Researcher: How does the starting antibody Fv sit on its target, the UPF0145 protein W823_26935 from Actinomycetes?

Target: MMGRRRIVSFMIIVTTNDIPGYRITYTFGECFGLTVRSRNIGSNLGAGFKAMAGGELKGVTQLLHDCRQEALQRLATEAQQRGANAVVAFRFETTEFGGTGIEVCAYGTAVGVEALPGTTPPA

Starting design: VH: EVQLVESGPGLVKPSETLSLTCTVSRFSVSHFTYTWIRQPPGKGLEWIGGIDPRGDTYYSSWAKSRVTISVDTSKNQFSLKLSSVTAADTAVYYCARVLIGYIGPSASIDLWGQGTLVTVSS VL: DIQMTQSPSSLSASVGDRVTITCQSIKSSDDISVGWYQQKPGKAPKLLIYEASSLLSGVPSRFSGSGSGTDFTLTISSLQPEDFATYYCAGYDDDTDLWTFGQGTKVEIK

In silico complex, binder last:
Amino acid sequence: MMGRRRIVSFMIIVTTNDIPGYRITYTFGECFGLTVRSRNIGSNLGAGFKAMAGGELKGVTQLLHDCRQEALQRLATEAQQRGANAVVAFRFETTEFGGTGIEVCAYGTAVGVEALPGTTPPA
Amino acid sequence: EVQLVESGPGLVKPSETLSLTCTVSRFSVSHFTYTWIRQPPGKGLEWIGGIDPRGDTYYSSWAKSRVTISVDTSKNQFSLKLSSVTAADTAVYYCARVLIGYIGPSASIDLWGQGTLVTVSS
Amino acid sequence: DIQMTQSPSSLSASVGDRVTITCQSIKSSDDISVGWYQQKPGKAPKLLIYEASSLLSGVPSRFSGSGSGTDFTLTISSLQPEDFATYYCAGYDDDTDLWTFGQGTKVEIK
Repeated sequence: MMGRRRIVSFMIIVTTNDIPGYRITYTFGECFGLTVRSRNIGSNLGAGFKAMAGGELKGVTQLLHDCRQEALQRLATEAQQRGANAVVAFRFETTEFGGTGIEVCAYGTAVGVEALPGTTPPA
Repeated sequence: EVQLVESGPGLVKPSETLSLTCTVSRFSVSHFTYTWIRQPPGKGLEWIGGIDPRGDTYYSSWAKSRVTISVDTSKNQFSLKLSSVTAADTAVYYCARVLIGYIGPSASIDLWGQGTLVTVSS
Repeated sequence: DIQMTQSPSSLSASVGDRVTITCQSIKSSDDISVGWYQQKPGKAPKLLIYEASSLLSGVPSRFSGSGSGTDFTLTISSLQPEDFATYYCAGYDDDTDLWTFGQGTKVEIK
């Protein structure tokens, strides 16, 4: 039996409108988390990314990954402050911010869910 | 809006059991981890323990032998019992909700009740 | 149990000053989740900063937090009259599921 140490781990975020094994019992409404990044990432990146060769831009990939994780965490925080234990219809949106930065927005519908009989909550 | 309200006797005799209940408004008490914190008059905050959505309890090292935290889903409440009290247990007792990290294993205490003073005196 | 050593125990500052409060733990920031709390007299604490540096929605932007290794810092960039309060750090250790508060820092405005 695998030991469980996480006393606080029960937040479900999905791209679907429903969560198999769970019933939505309350809707808290729309919820989002934002992060904004400057386009001035290093001196050679201030003019944009069009000159990059066909390989992966590992430093930029890591930064974008971190931005998406930050936005998602902020979505989860805002949902919890409303009383939600789940978010459905989750999406990311990315928008150029004033030509000087990039916004990453994570959004969805904050809901309360209960497990149906026979469903084990995620570990 | 979510609210947490502590209730229980404000005066407890030495050697008896302190018993407090936290009533949660608006959503199921079983959806989040909840915790108890106390503050002796003029002193700092002291974590007591908590209960998670699975019903598992966690206690500070000093609380393990004297504290029981439980949940009553039918009343949307969770409770604290602290046995064998002394004057050192006089404090304001807060119930609170834990805000969790989604990406990593992080936690903080984001929603607090107003607190209730419990005095241990003969 | 983890230990959170907070300093200073009190300070006095003028409106507009930059105020810095520190909290030190035995465990590094990779192993502990640190939050900062504000408590005004007669009121419950309020969470300001979670995960060492993330500002809770609705908290004024003059508050910021940072953490590196075992050292964590709360900064108020321009102290306001309403910031008179006691500030606590608290650490959560996900290995043991234990919480510990620092001893508190009372901020008094001159």

Modeller: The structures, like every change in binding, are computed, not measured. Numbering is sequential along each chain; HC and LC mark the binder's heavy and light chains, and unprefixed residues are the target's.

HC CDR3 lies between the target's N-terminal stretch and a helix, with HC Y102 against M11, I13, L72 and A76. HC CDR1 meets G83 to N85, while LC Y50 and LC L56 touch the helix at T77 and Q81. This design is our initial parent.

Researcher: What do HC D52N and HC G101K do?

Modeller: They are expected to reduce affinity sharply. HC D52 only grazed R6 and I7, and HC G101 grazed Q73. The candidate has no reliable pose, though lysine may crowd a spot where glycine fits.

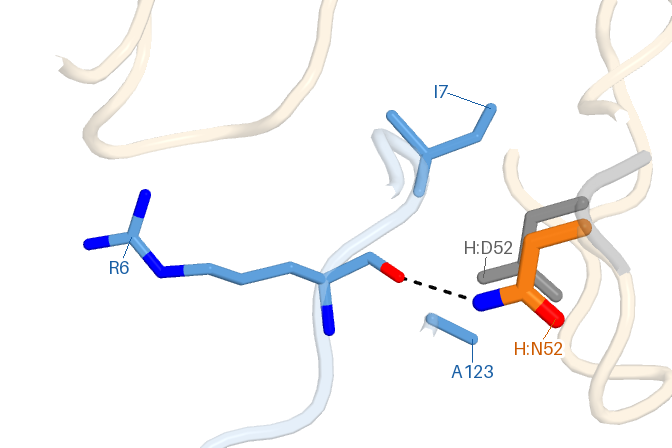
HC D52N near R6 and I7, with the old side chain gray, the new one orange and target residues blue. Here and below, any dashes link polar atoms that lie close in one sampled model; the text goes by what most predictions agree on, which may be fewer bonds.

Researcher: And HC D110V with LC L56P?

Modeller: This pair is predicted to be very damaging. LC L56 rested on Q81, which HC D110 brushed. No dependable placement emerges, so the cause is uncertain; proline might distort the LC CDR2 backbone.

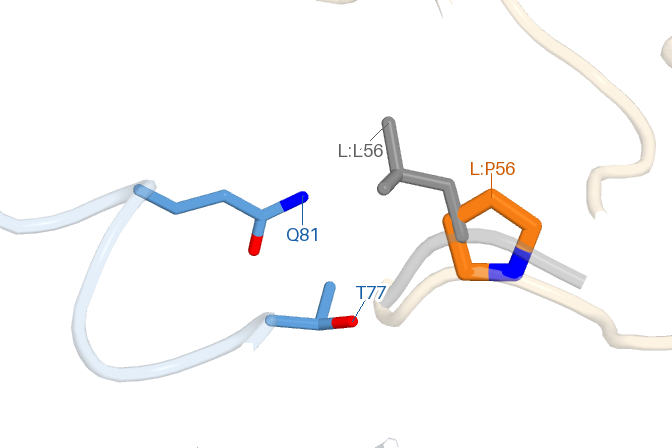
LC L56P beside T77 and Q81.

Researcher: What about HC F27Y and LC D97T?

Modeller: They are predicted to be tolerated, with little change. HC Y27 keeps G83 and adds F28. LC T97 leaves I7 for R5 and R6, hydrogen-bonding to the R5 backbone. The new contacts bring no clear gain, so the parent stays.

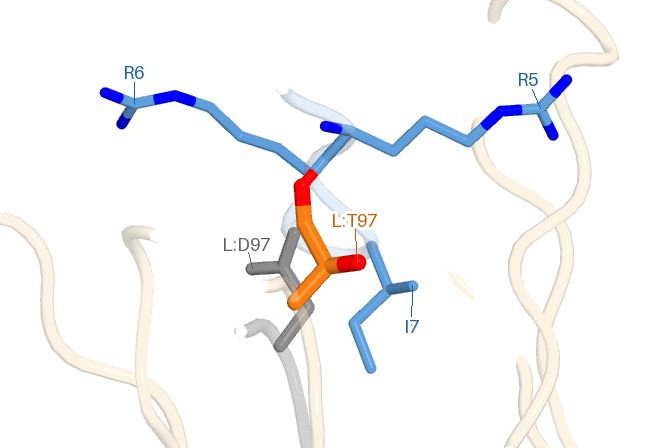
LC D97T with R5, R6 and I7.

Researcher: How do HC L99I and LC S54Y fare?

Modeller: They are expected to enhance affinity, and this candidate becomes the parent. In CDR2, LC S54 had no lasting contact, whereas tyrosine lies across E70, Q73 and R74. HC I99 keeps Q80 but gives up T77. A broad ring covering long helix side chains plausibly helps, though neither edit is isolated.

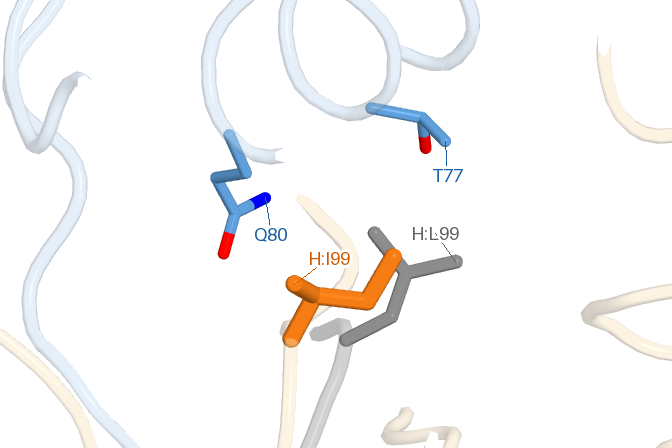
HC L99I next to T77 and Q80.

Researcher: Suppose we add HC G50E and HC Y102L?

Modeller: That is expected to be a weaker binder. HC position 50 makes no consistent contact either way. HC L102 retains L72 and A76 and picks up S9 and Q73, but loses M11 and I13, and the pose moves. Leucine may be too short to span this hydrophobic patch.

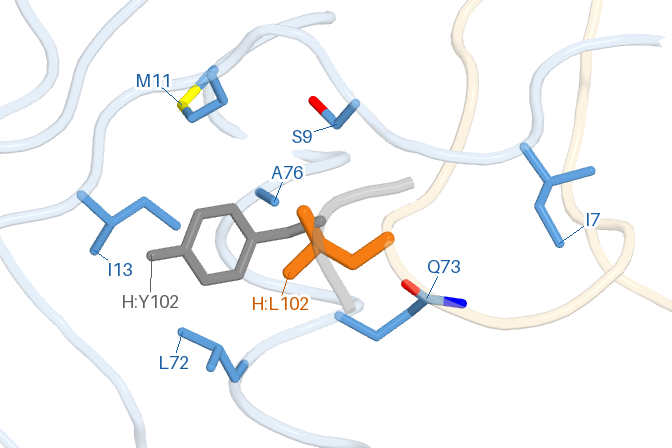
HC Y102L among M11, I13, L72 and A76.

Researcher: What about HC G101P with LC Y54F?

Modeller: A large reduction in affinity is expected. LC F54 covers the same residues as tyrosine. HC P101 gains a backbone hydrogen bond with M11, but HC Y102 and LC E51 lose their bonds to Q73. Replacing flexible glycine with rigid proline may strain CDR3, though the missing hydroxyl could also matter.

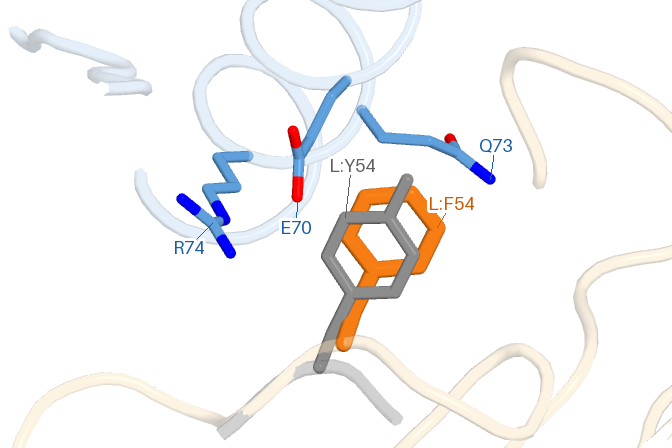
LC Y54F against E70, Q73 and R74.

Researcher: And HC I100D with LC D94A?

Modeller: They are predicted to be advantageous, and both carry forward. HC I100 leaned on S9 and F10; aspartate instead hydrogen-bonds to the F10 backbone, while its main chain still holds Q80. HC G101 bonds to S9, and HC D52 and HC P53 settle on F10. LC A94 rests on R6, which aspartate only skimmed. Some light-chain bonds to the helix disappear, but anchoring the target loop may outweigh that.

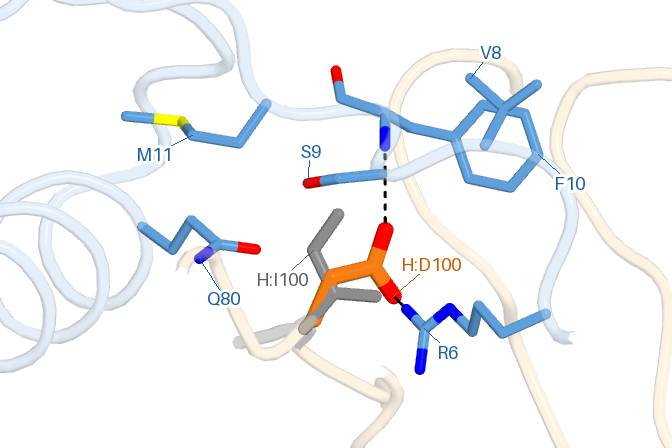
HC I100D beside S9, F10 and Q80.

Researcher: What happens with HC Y102M and HC D110H?

Modeller: The candidate is expected to be a much weaker binder, and its position is unresolved. Like leucine, methionine may be a poor substitute for the ring bridging M11, I13, L72 and A76. Losing HC D110, at the base of CDR3, could also unsettle the loop.

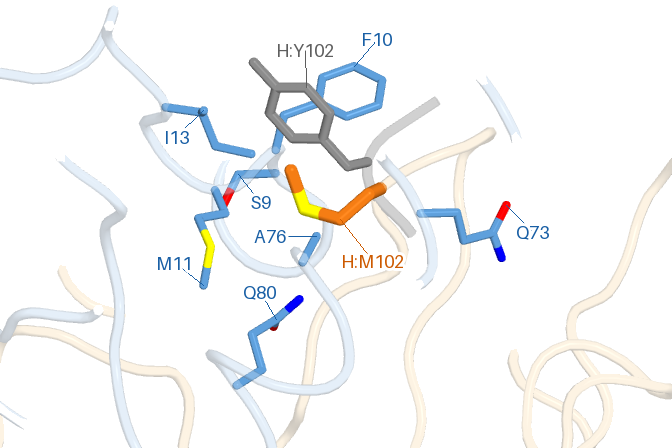
HC Y102M near M11, I13 and A76.

Researcher: How about LC Y54R and LC Y92P?

Modeller: These are predicted to be severely damaging. LC Y54 covered the helix, while LC Y92 had no persistent contact in the parent. Without a trustworthy pose, we can only speculate that arginine repels R74 or proline disrupts LC CDR3.

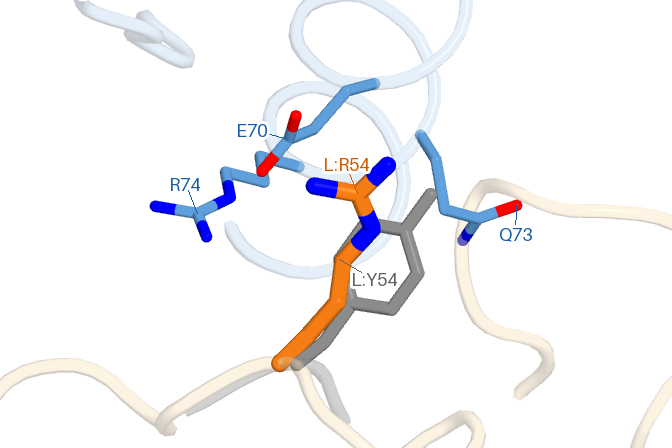
LC Y54R overlaid on the parent's pose, near E70, Q73 and R74.

Researcher: What do HC S30R and HC H31N give?

Modeller: This is expected to be a stronger binder, and it replaces the parent. HC position 30 stays off the target. HC N31 touches N85 but loses histidine's hydrogen bonds to N85, V113 and E114. HC F27 moves off G83 and gains Y26, HC R97 bonds to the Q81 backbone, and LC E51 contacts Q73. The edited residues' own contacts don't explain the gain; the neighbours may simply sit better.

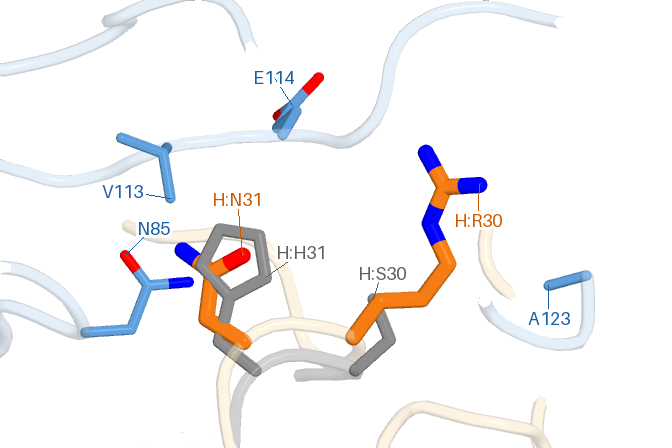
HC H31N and HC S30R near N85, V113 and E114.

Researcher: And HC F27Y again, now with HC P53A?

Modeller: Together they are expected to reduce affinity greatly. HC Y27 trades Y26 and F28 for G83. HC A53 loses proline's contact with F10, and the bonds from HC D100 and HC G101 to that loop vanish. Tyrosine was tolerated in another context, which casts suspicion on HC P53A without isolating it.

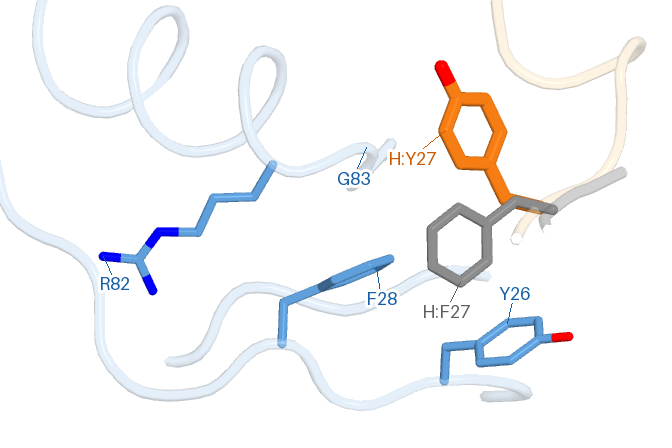
HC F27Y with Y26, F28 and G83.

Researcher: What about LC Y54N and LC A94E?

Modeller: They are predicted to be highly damaging. LC N54 hydrogen-bonds to R74 but no longer blankets the helix, and LC E94, like alanine, hardly reaches R5. A small polar group probably cannot replace the ring's broad contact.

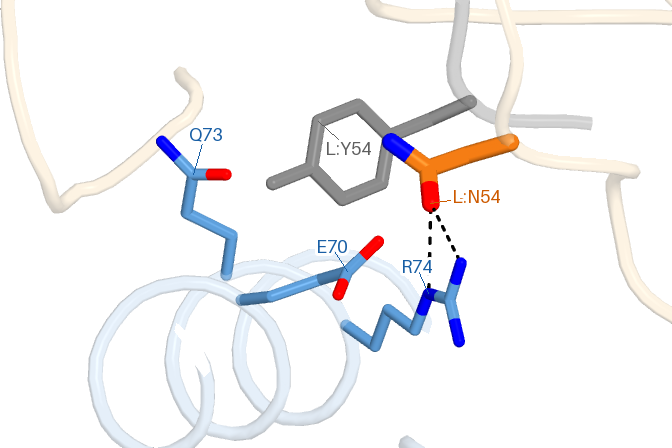
LC Y54N beside E70, Q73 and R74.

Researcher: How do HC R26G and HC I99N compare?

Modeller: A far weaker binder is expected. HC position 26 is marginal before and after, but neighbouring HC F27 loses Y26 and F28. HC N99 keeps Q80 and adds a bond to the T77 backbone, yet HC D52 leaves F10. Glycine may loosen CDR1, or asparagine may suit a hydrophobic position poorly.

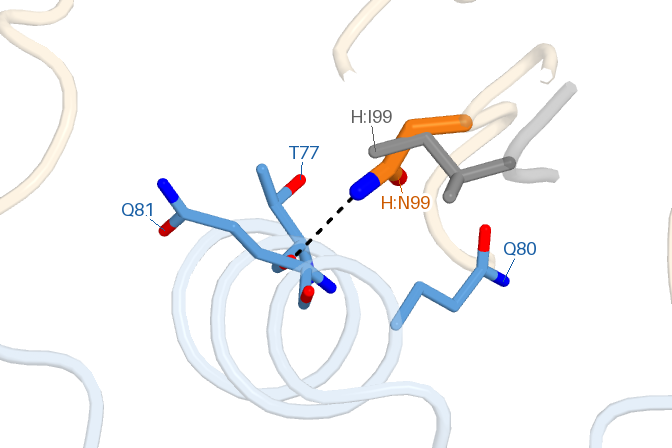
HC I99N near T77, Q80 and Q81.

Researcher: And LC L56R with LC T96W?

Modeller: They are expected to reduce affinity steeply, leaving no credible pose. LC L56 lay against Q81, and LC T96 had no stable contact. Losing leucine or accommodating bulky tryptophan could be responsible; the contacts cannot say.

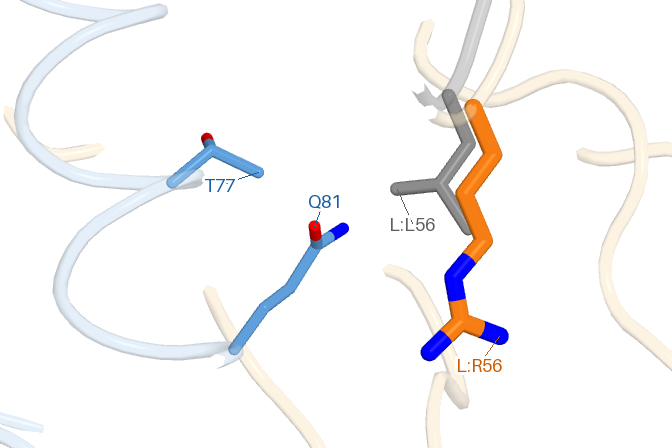
LC L56R by T77 and Q81.

Researcher: What about HC D52V and HC P53M?

Modeller: The pair is predicted to be very damaging. HC M53 still touches F10, but HC V52 turns to I7, HC R54 loses F10, and the CDR3 bonds to S9 and F10 break. The original CDR2 shape seems to matter more than added hydrophobicity.

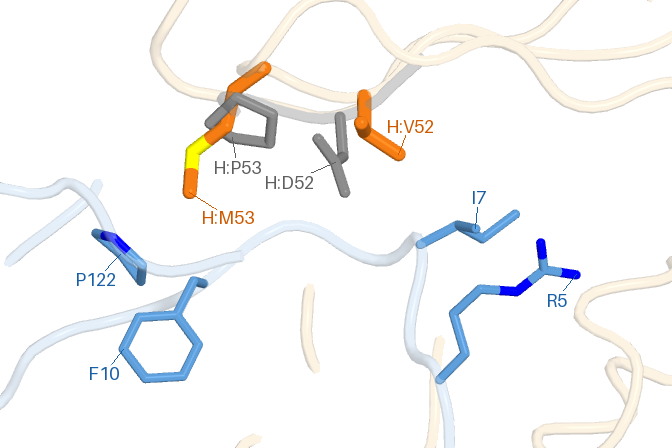
HC D52V and HC P53M near I7 and F10.

Researcher: And HC I99S with HC D100I?

Modeller: That is expected to be a far weaker binder. HC S99 still meets Q80. HC I100 touches S9, F10 and M11 but cannot make aspartate's side-chain bond, and HC D52 and HC R54 lose F10. This fits a preference for aspartate, though serine may share the blame.

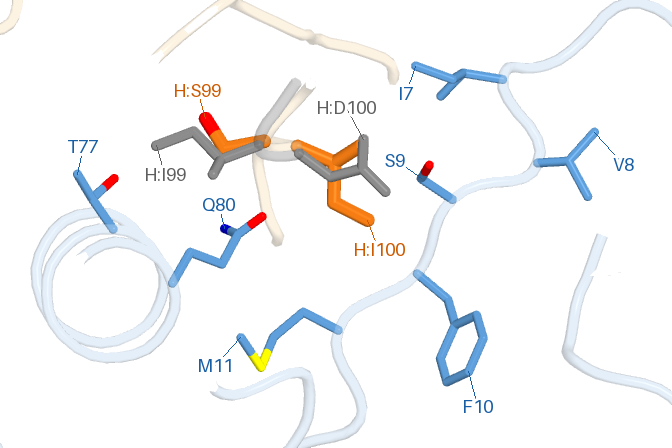
HC D100I and HC I99S among S9, F10, M11 and Q80.

Researcher: Which design is best overall?

Modeller: The one carrying HC S30R, HC H31N, HC L99I, HC I100D, LC S54Y and LC D94A. It is expected to be a much stronger binder than the start, and its interface is confidently modelled.

Final design: VH: EVQLVESGPGLVKPSETLSLTCTVSRFSVRNFTYTWIRQPPGKGLEWIGGIDPRGDTYYSSWAKSRVTISVDTSKNQFSLKLSSVTAADTAVYYCARVIDGYIGPSASIDLWGQGTLVTVSS VL: DIQMTQSPSSLSASVGDRVTITCQSIKSSDDISVGWYQQKPGKAPKLLIYEASYLLSGVPSRFSGSGSGTDFTLTISSLQPEDFATYYCAGYDADTDLWTFGQGTKVEIK

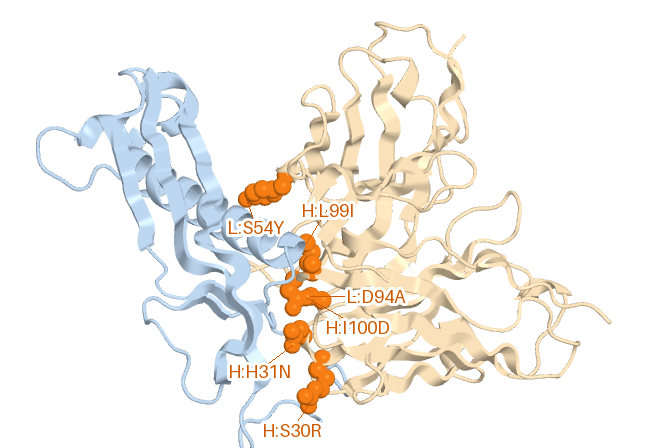
The final complex, target pale blue and binder pale orange, with changed side chains as orange spheres.

Researcher: So what does this target want from a binder?

Modeller: Edits came in pairs, so individual preferences are inferred. The predictions favor tyrosine at HC 102 bridging M11, I13, L72 and A76, with hydrophobic HC I99 and HC I103 along the helix. They favor aspartate at HC 100 and glycine at HC 101 to hold the S9 and F10 loop, with HC D52, HC P53 and HC R54 around F10. Tyrosine at LC 54 covers E70, Q73 and R74, LC L56 rests on Q81, and HC F27 meets Y26 and F28.

They argue against removing the rings at HC 102 or LC 54, introducing prolines into these loops, replacing HC D110, or disturbing the grip on F10, even when a new hydrogen bond appears elsewhere.